User: The target is the archaeal cell division protein SepF: MGLFGKKKHDPILAGEGWVEDYGQKKDGRPVFKIYKLSEVDQVAEVLDFVVKGNIAIVNYSPLKFRNEFELKYAVSKFKRGIEGRGDIAALKGNYLVITGRGAVIARNPKTP

The starting design is a 64-residue minibinder: SSTQTLYITVTNSKGQRYRYVIEVVDDDDDGDAPLRLRVRPVGGPAVDLSPDTDEVVVDDPVEQ

Predicted starting complex, target first:
Amino acid sequence: MGLFGKKKHDPILAGEGWVEDYGQKKDGRPVFKIYKLSEVDQVAEVLDFVVKGNIAIVNYSPLKFRNEFELKYAVSKFKRGIEGRGDIAALKGNYLVITGRGAVIARNPKTP
Amino acid sequence: SSTQTLYITVTNSKGQRYRYVIEVVDDDDDGDAPLRLRVRPVGGPAVDLSPDTDEVVVDDPVEQ
């Protein structure tokens, strides 16, 4: 008798460099979604959305004002979850923009 | 007031590129206005985002 538990899968690590496995629209366009980050547990949900080629805009005010230590932990989990595959940038107003493979956030270009 | 802007380029498996602009507008002349978050595709209309909004789909013209 074999009983299998469903194991949470790290979607970014499972992506192995392929960009064809988008879980979004047929033409490969991203979906933008706003998350209100109130619990560290939500990081996995956001990463799963992003690994499908979508773009998350995360309002972290709820977590920041409740527990700044947990916010730091959540941010480190985001960074590790997208390491080498995605991008993350801060916006004012307590927002993070998080992307997966194939989506690049432009920083300031070289000085003109 | 002030505006912070991020540009995002999405490249799909066919090599097609879609470009988006995310803007945060701080319009606090009277001190009551919250920050406004907007997303627009290059060449398309902006969609305002609210902190109370769960999900936004942004339409954009397809290049190529």

Where does it sit?

Reply: All structures and outcomes here are computed predictions, not measurements. The binder's first strand pairs with the backbone of target G102, V104 and A106, while binder V56 pairs with target F32. Between these edges, binder side chains cover a largely hydrophobic sheet that includes target F32, I34, I57, L91, Y95 and V97. Target R29, K33, K36 and K92 line the rim.

User: What do L6->I and V10->T do in the first round?

Reply: Predicted affinity is about the same, so the start remains the running best. In the first strand, binder I6 keeps leucine's contacts with target L91 and V97 but loses I105. Threonine, shaped much like valine, still rests against target P30 and A103.

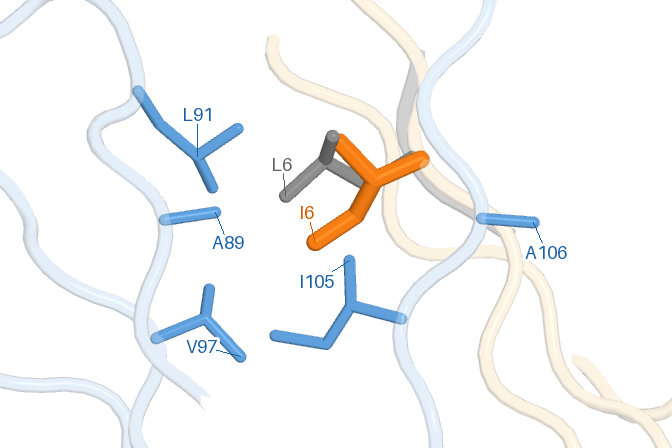
L6->I near target L91, V97 and I105, with the old side chain gray, the new one orange and target residues blue. Dashes in these pictures mark polar contacts in a single prediction; the text goes by what most predictions agree on, which may be fewer bonds.

User: And L6->E with I22->Q?

Reply: Predicted affinity decreases, and the pair is dropped. Binder E6 loses target V97. On the second strand, I22 fits against target F32, I57 and V97, whereas Q22 only grazes the sheet. Polar groups probably suit this greasy surface poorly, though either mutation could be responsible.

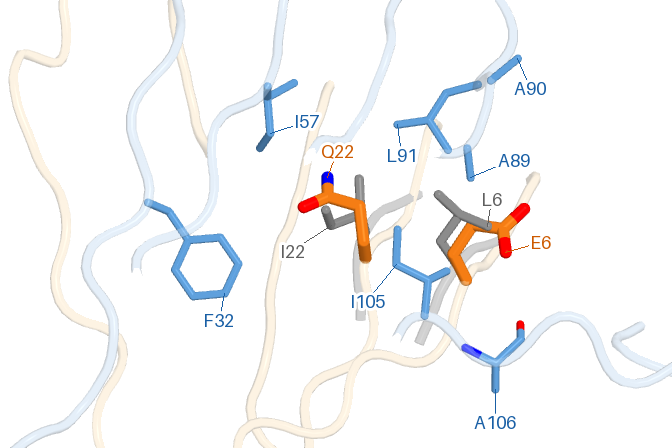
L6->E and I22->Q near target F32, I57, L91 and I105.

User: What about S13->P and L49->T?

Reply: Together they are predicted to be neutral and are not kept. Proline removes the binder loop's faint touch on target Y22. On the fourth strand, threonine still meets target I34 as leucine does, and binder T53, D54 and V56 also pick up contacts with that residue.

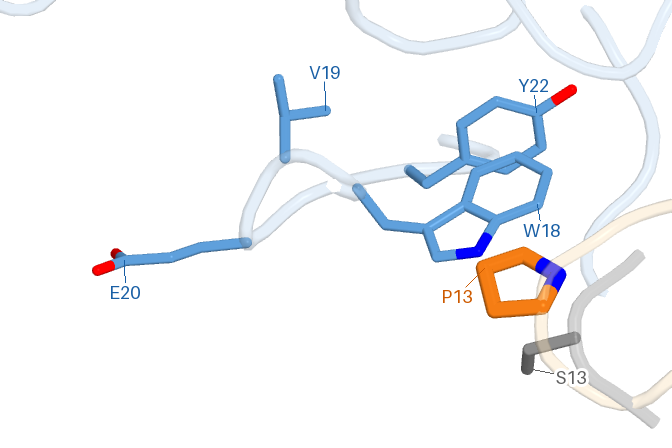
S13->P near target W18, V19, E20 and Y22.

User: How do S13->D and V56->I fare?

Reply: The design ranks about level with the start, which stays. Binder D13 has no lasting target contact. I56 retains the backbone hydrogen bond to target F32 and adds packing against it, with no evident benefit.

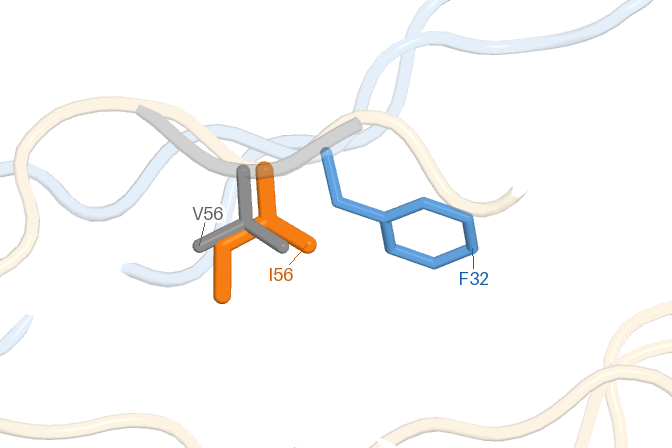
V56->I beside target F32.

User: What does P45->E do?

Reply: Predicted affinity holds steady, and proline stays. Neither side chain at this binder loop position engages the target, which probably explains the indifference.

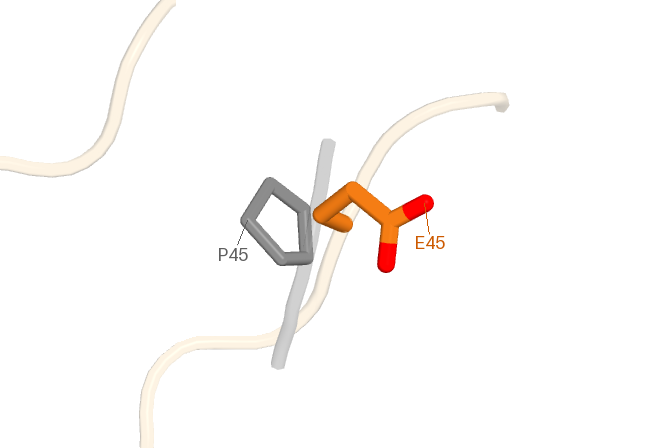
P45->E, with no target residue close enough to draw.

User: And S2->N?

Reply: It is predicted to be neutral and is set aside. Binder S2 hydrogen bonds to target K92, which asparagine merely brushes. Elsewhere, binder S13 gains a hydrogen bond to target D21, and binder V10 trades target P30 for Y22, so small changes may cancel.

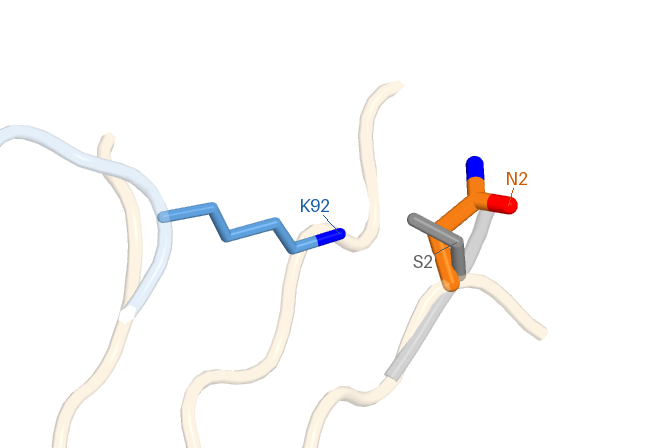
S2->N beside target K92.

User: What happens with V10->I and Y18->W?

Reply: The design is predicted to bind about as well, so the start still stands. The larger I10 reaches target Y22 as well as P30 and A103. On the binder's second strand, tryptophan gives up tyrosine's contact with target R29 and its hydrogen bond to the target D27 backbone. Gain and loss may offset, or both may matter little.

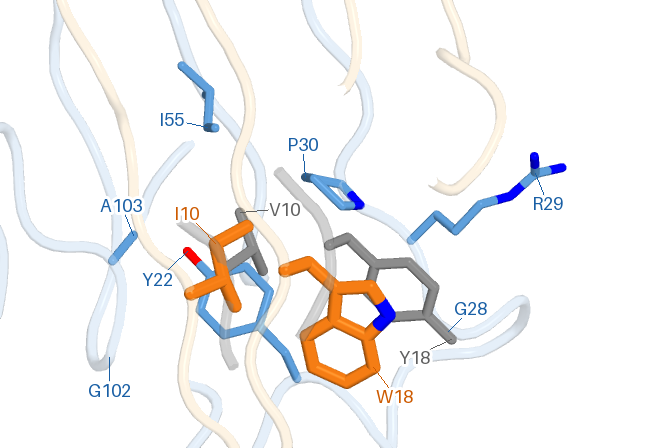
V10->I and Y18->W near target Y22, R29, P30 and A103.

User: How about P51->E with V58->L?

Reply: Predicted affinity increases, making this the running best. Binder P51 only skims target K36 and Y95. Glutamate extends from that loop to lie against target I34, form a salt bridge with K36 and hydrogen bond to N59. Binder L58 keeps valine's packing on target F32 and adds a backbone hydrogen bond to target R29. An acid complements the lysine and amide on this rim, but this round cannot divide the credit.

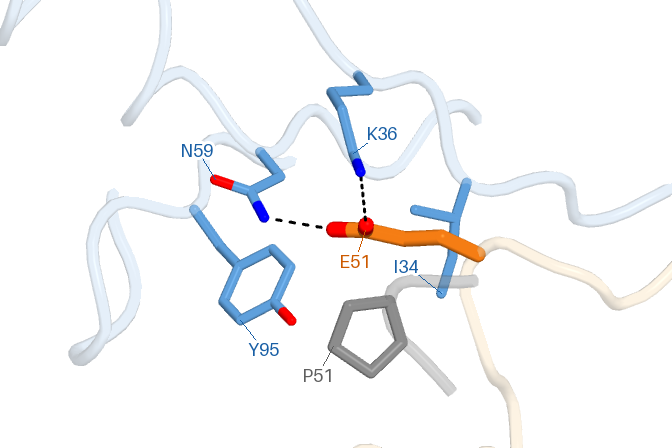
P51->E near target I34, K36, N59 and Y95.

User: What does T9->I do on that background?

Reply: The ranking is essentially unchanged, and threonine stays. This first-strand position bonds to target V104 through its backbone, which either residue can supply.

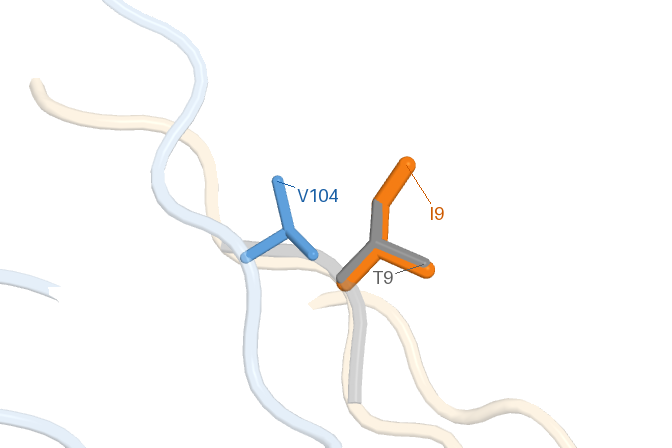
T9->I beside target V104.

User: And Y18->I with I22->R?

Reply: Predicted affinity falls sharply, and both are discarded. In the running best, binder Y18 leans on target R29, and binder I22 sits among target F32, I57 and V97. The mutant cannot be placed reliably, so its contacts are unknown. Forcing a long, charged arginine into that hydrophobic patch is a plausible cause, consistent with the round containing I22->Q, but Y18->I may contribute.

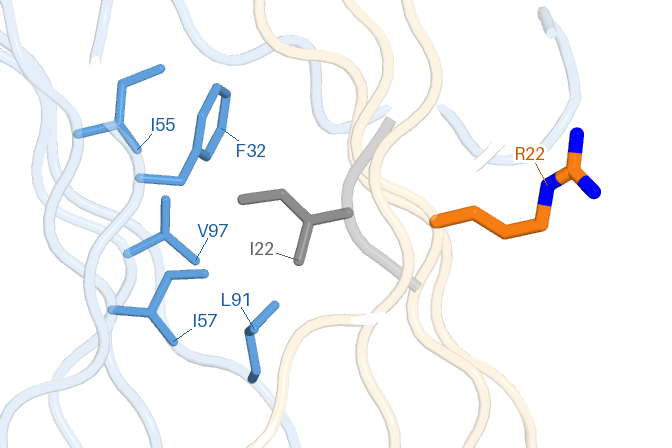
I22->R near target F32, I55, I57, L91 and V97.

User: What about L58->S?

Reply: The design is predicted to bind worse, so leucine stays. Serine still touches target F32, but the backbone hydrogen bond to target R29 disappears, and binder L37 loses target I57. A small polar side chain probably covers the aromatic ring less well.

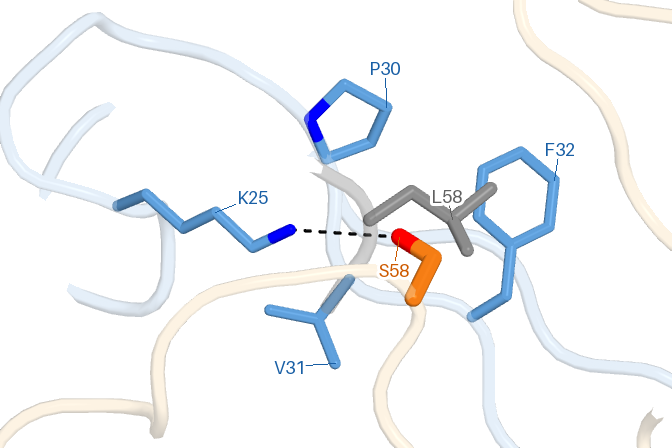
L58->S near target P30, V31 and F32, with the old binder overlaid on the new pose.

User: And L58->V with E63->L?

Reply: This pair is predicted to be neutral, leaving the running best in place. Binder position 63 makes no stable contact either way. Valine packs against target F32 and, like serine, lacks the bond to target R29, so hydrophobic character seems to matter more than that bond. It also suggests that P51->E supplies most of the earlier gain.

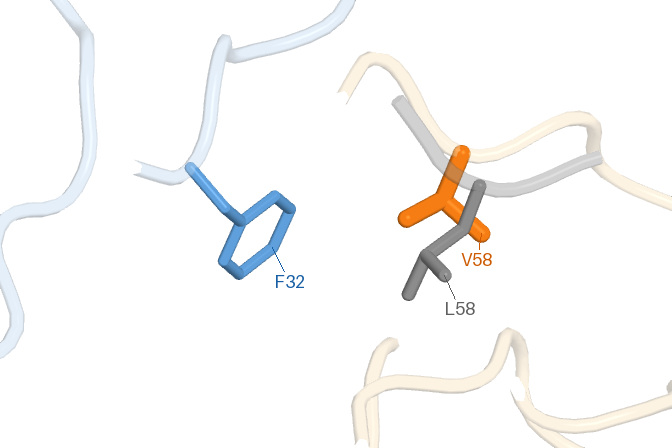
L58->V beside target F32.

User: How does K14->W fare?

Reply: Predicted affinity hardly moves, and the mutation is not kept. Tryptophan reaches from a binder loop to target D27, where lysine has no steady partner, but an acidic loop residue probably offers a large ring little reward.

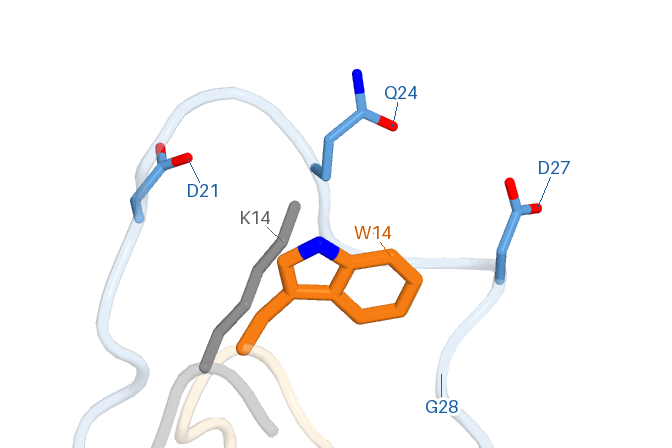
K14->W near target D21, Q24, D27 and G28.

User: What does L37->F do?

Reply: The design ranks higher and becomes the running best. On the binder's third strand, leucine touches target I34, I57 and Y95. Phenylalanine keeps these and also reaches L91, probably filling the hydrophobic space more completely. The binder's N-terminus rearranges too: S1 meets target A90, and T3 takes over from S2 and Q4 in bonding to target K92 and from Q4 in packing against target L91.

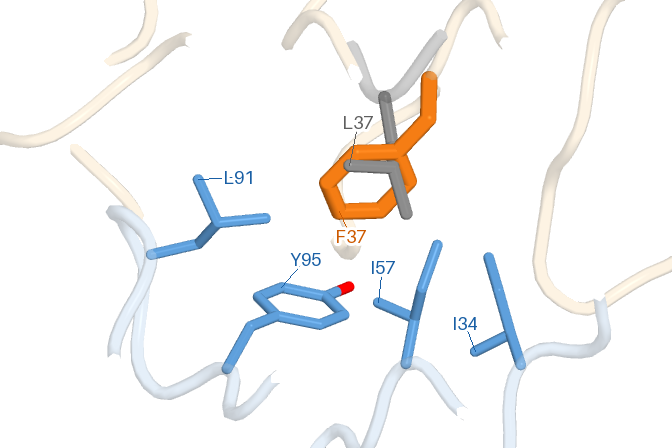
L37->F among target I34, I57, L91 and Y95.

User: And E63->I?

Reply: It is predicted to be neutral, so glutamate stays. Neither residue holds onto the target from the binder's tail. A new contact between binder Y7 and target P109 brings no apparent advantage.

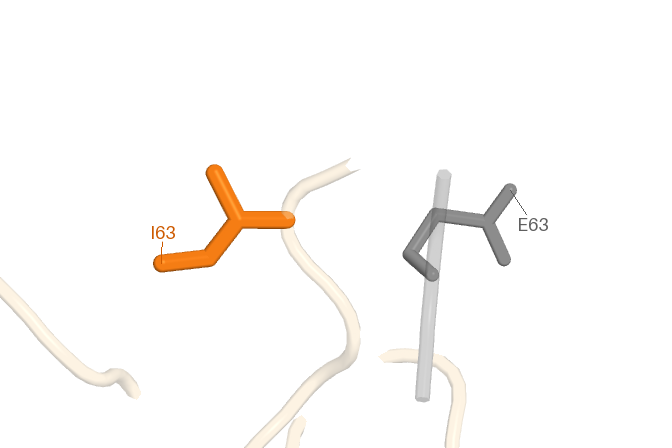
E63->I, with the old binder overlaid on the new pose and no target residue close enough to draw.

User: What happens with S50->D and D54->N?

Reply: Predicted affinity rises, and both join the running best. Binder position 50 only grazes target I34 before and after. Binder D54 has a faint contact with target F32, whereas N54 makes a backbone hydrogen bond with target I34. Meanwhile, binder L49 loses target F32, and binder E51 loses target I34. The loop may settle better along the target strand, but the same backbone bond appears in the neutral round with L49->T. The contacts therefore do not fully explain the gain, and neither mutation can be credited alone.

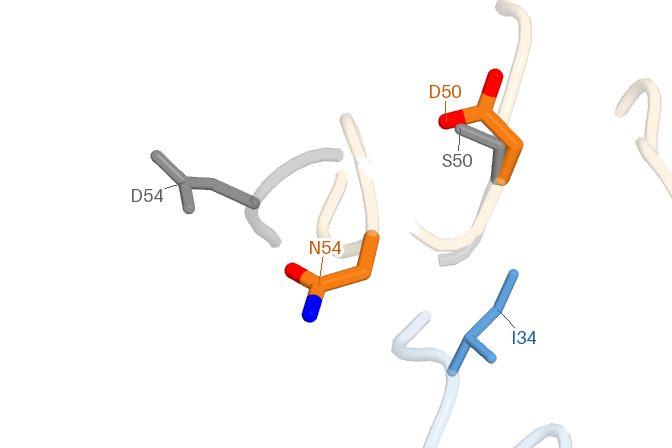
S50->D and D54->N near target I34, with the old binder overlaid on the new pose.

User: How about L58->E?

Reply: It is predicted to be strongly deleterious and is rejected. Glutamate leaves target F32, where leucine packs, and forms a salt bridge with target R29. Binder I8 also loses target T99, and binder E55 stops packing against target K33. As with serine, the likely cost is poorer hydrophobic cover for F32, which the new charge pair apparently cannot repay.

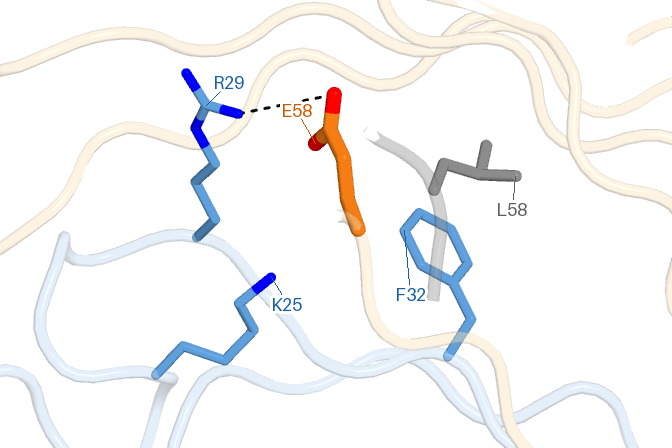
L58->E near target K25, R29 and F32.

User: And L49->Q with E55->D?

Reply: The design ranks far lower, so neither is kept. Binder L49 rests on target I34, while binder E55 lies against target V31 and makes a salt bridge with K33. Neither replacement holds a steady contact, and the binder shifts position. Glutamine may be too polar for I34 and aspartate too short for K33, but their effects are not separated.

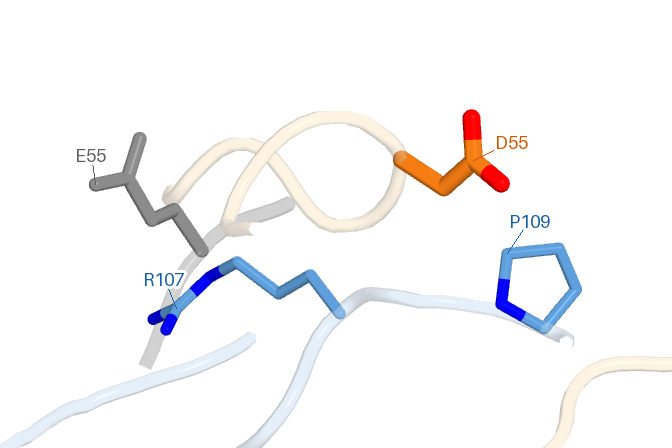
E55->D with target R107 and P109, the old binder overlaid on the new pose.

User: Which design is best overall?

Reply: The one carrying L37->F, S50->D, P51->E, D54->N and V58->L, which is predicted to bind far better than the start: SSTQTLYITVTNSKGQRYRYVIEVVDDDDDGDAPLRFRVRPVGGPAVDLDEDTNEVVLDDPVEQ

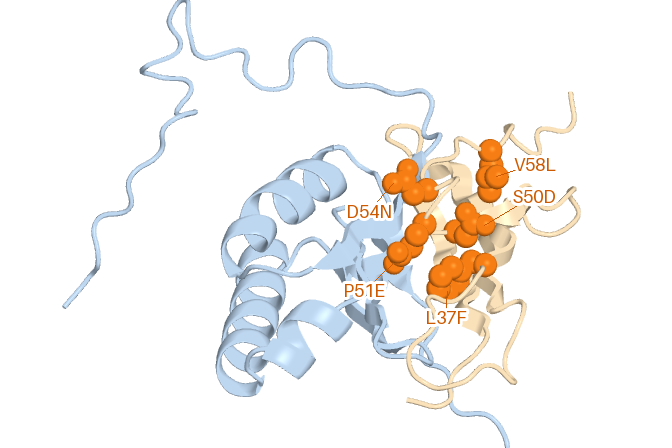
The final complex, with the target pale blue, the binder pale orange and side chains that differ from the start as orange spheres.

User: What does this target want from a binder?

Reply: The predictions favor a hydrophobic center held between backbone-paired edges. Binder Y7, T9 and T11 pair with target A106, V104 and G102, while binder N54 and V56 pair with target I34 and F32. Positions 9 and 56 also tolerate isoleucine.

In the center, they favor nonpolar side chains at binder positions 6 and 22, phenylalanine over leucine at 37, and leucine or valine at 58 against target F32. Binder position 49 appears to need contact with target I34, which leucine and threonine both provide. At the rim, they favor glutamates at binder 51 and 55, reaching target K36 and K33, although that evidence comes from paired mutations, as it does for 6, 22 and 49. D50 and N54 are favored together.

They disfavor serine or glutamate at 58, the combinations that make 22 polar or charged, and glutamine at 49 paired with a shorter acid at 55. The changes tried at peripheral binder positions 2, 13, 14, 45 and 63 make little predicted difference. Salt bridges appear useful where they add to hydrophobic packing, and a poor trade where they replace it.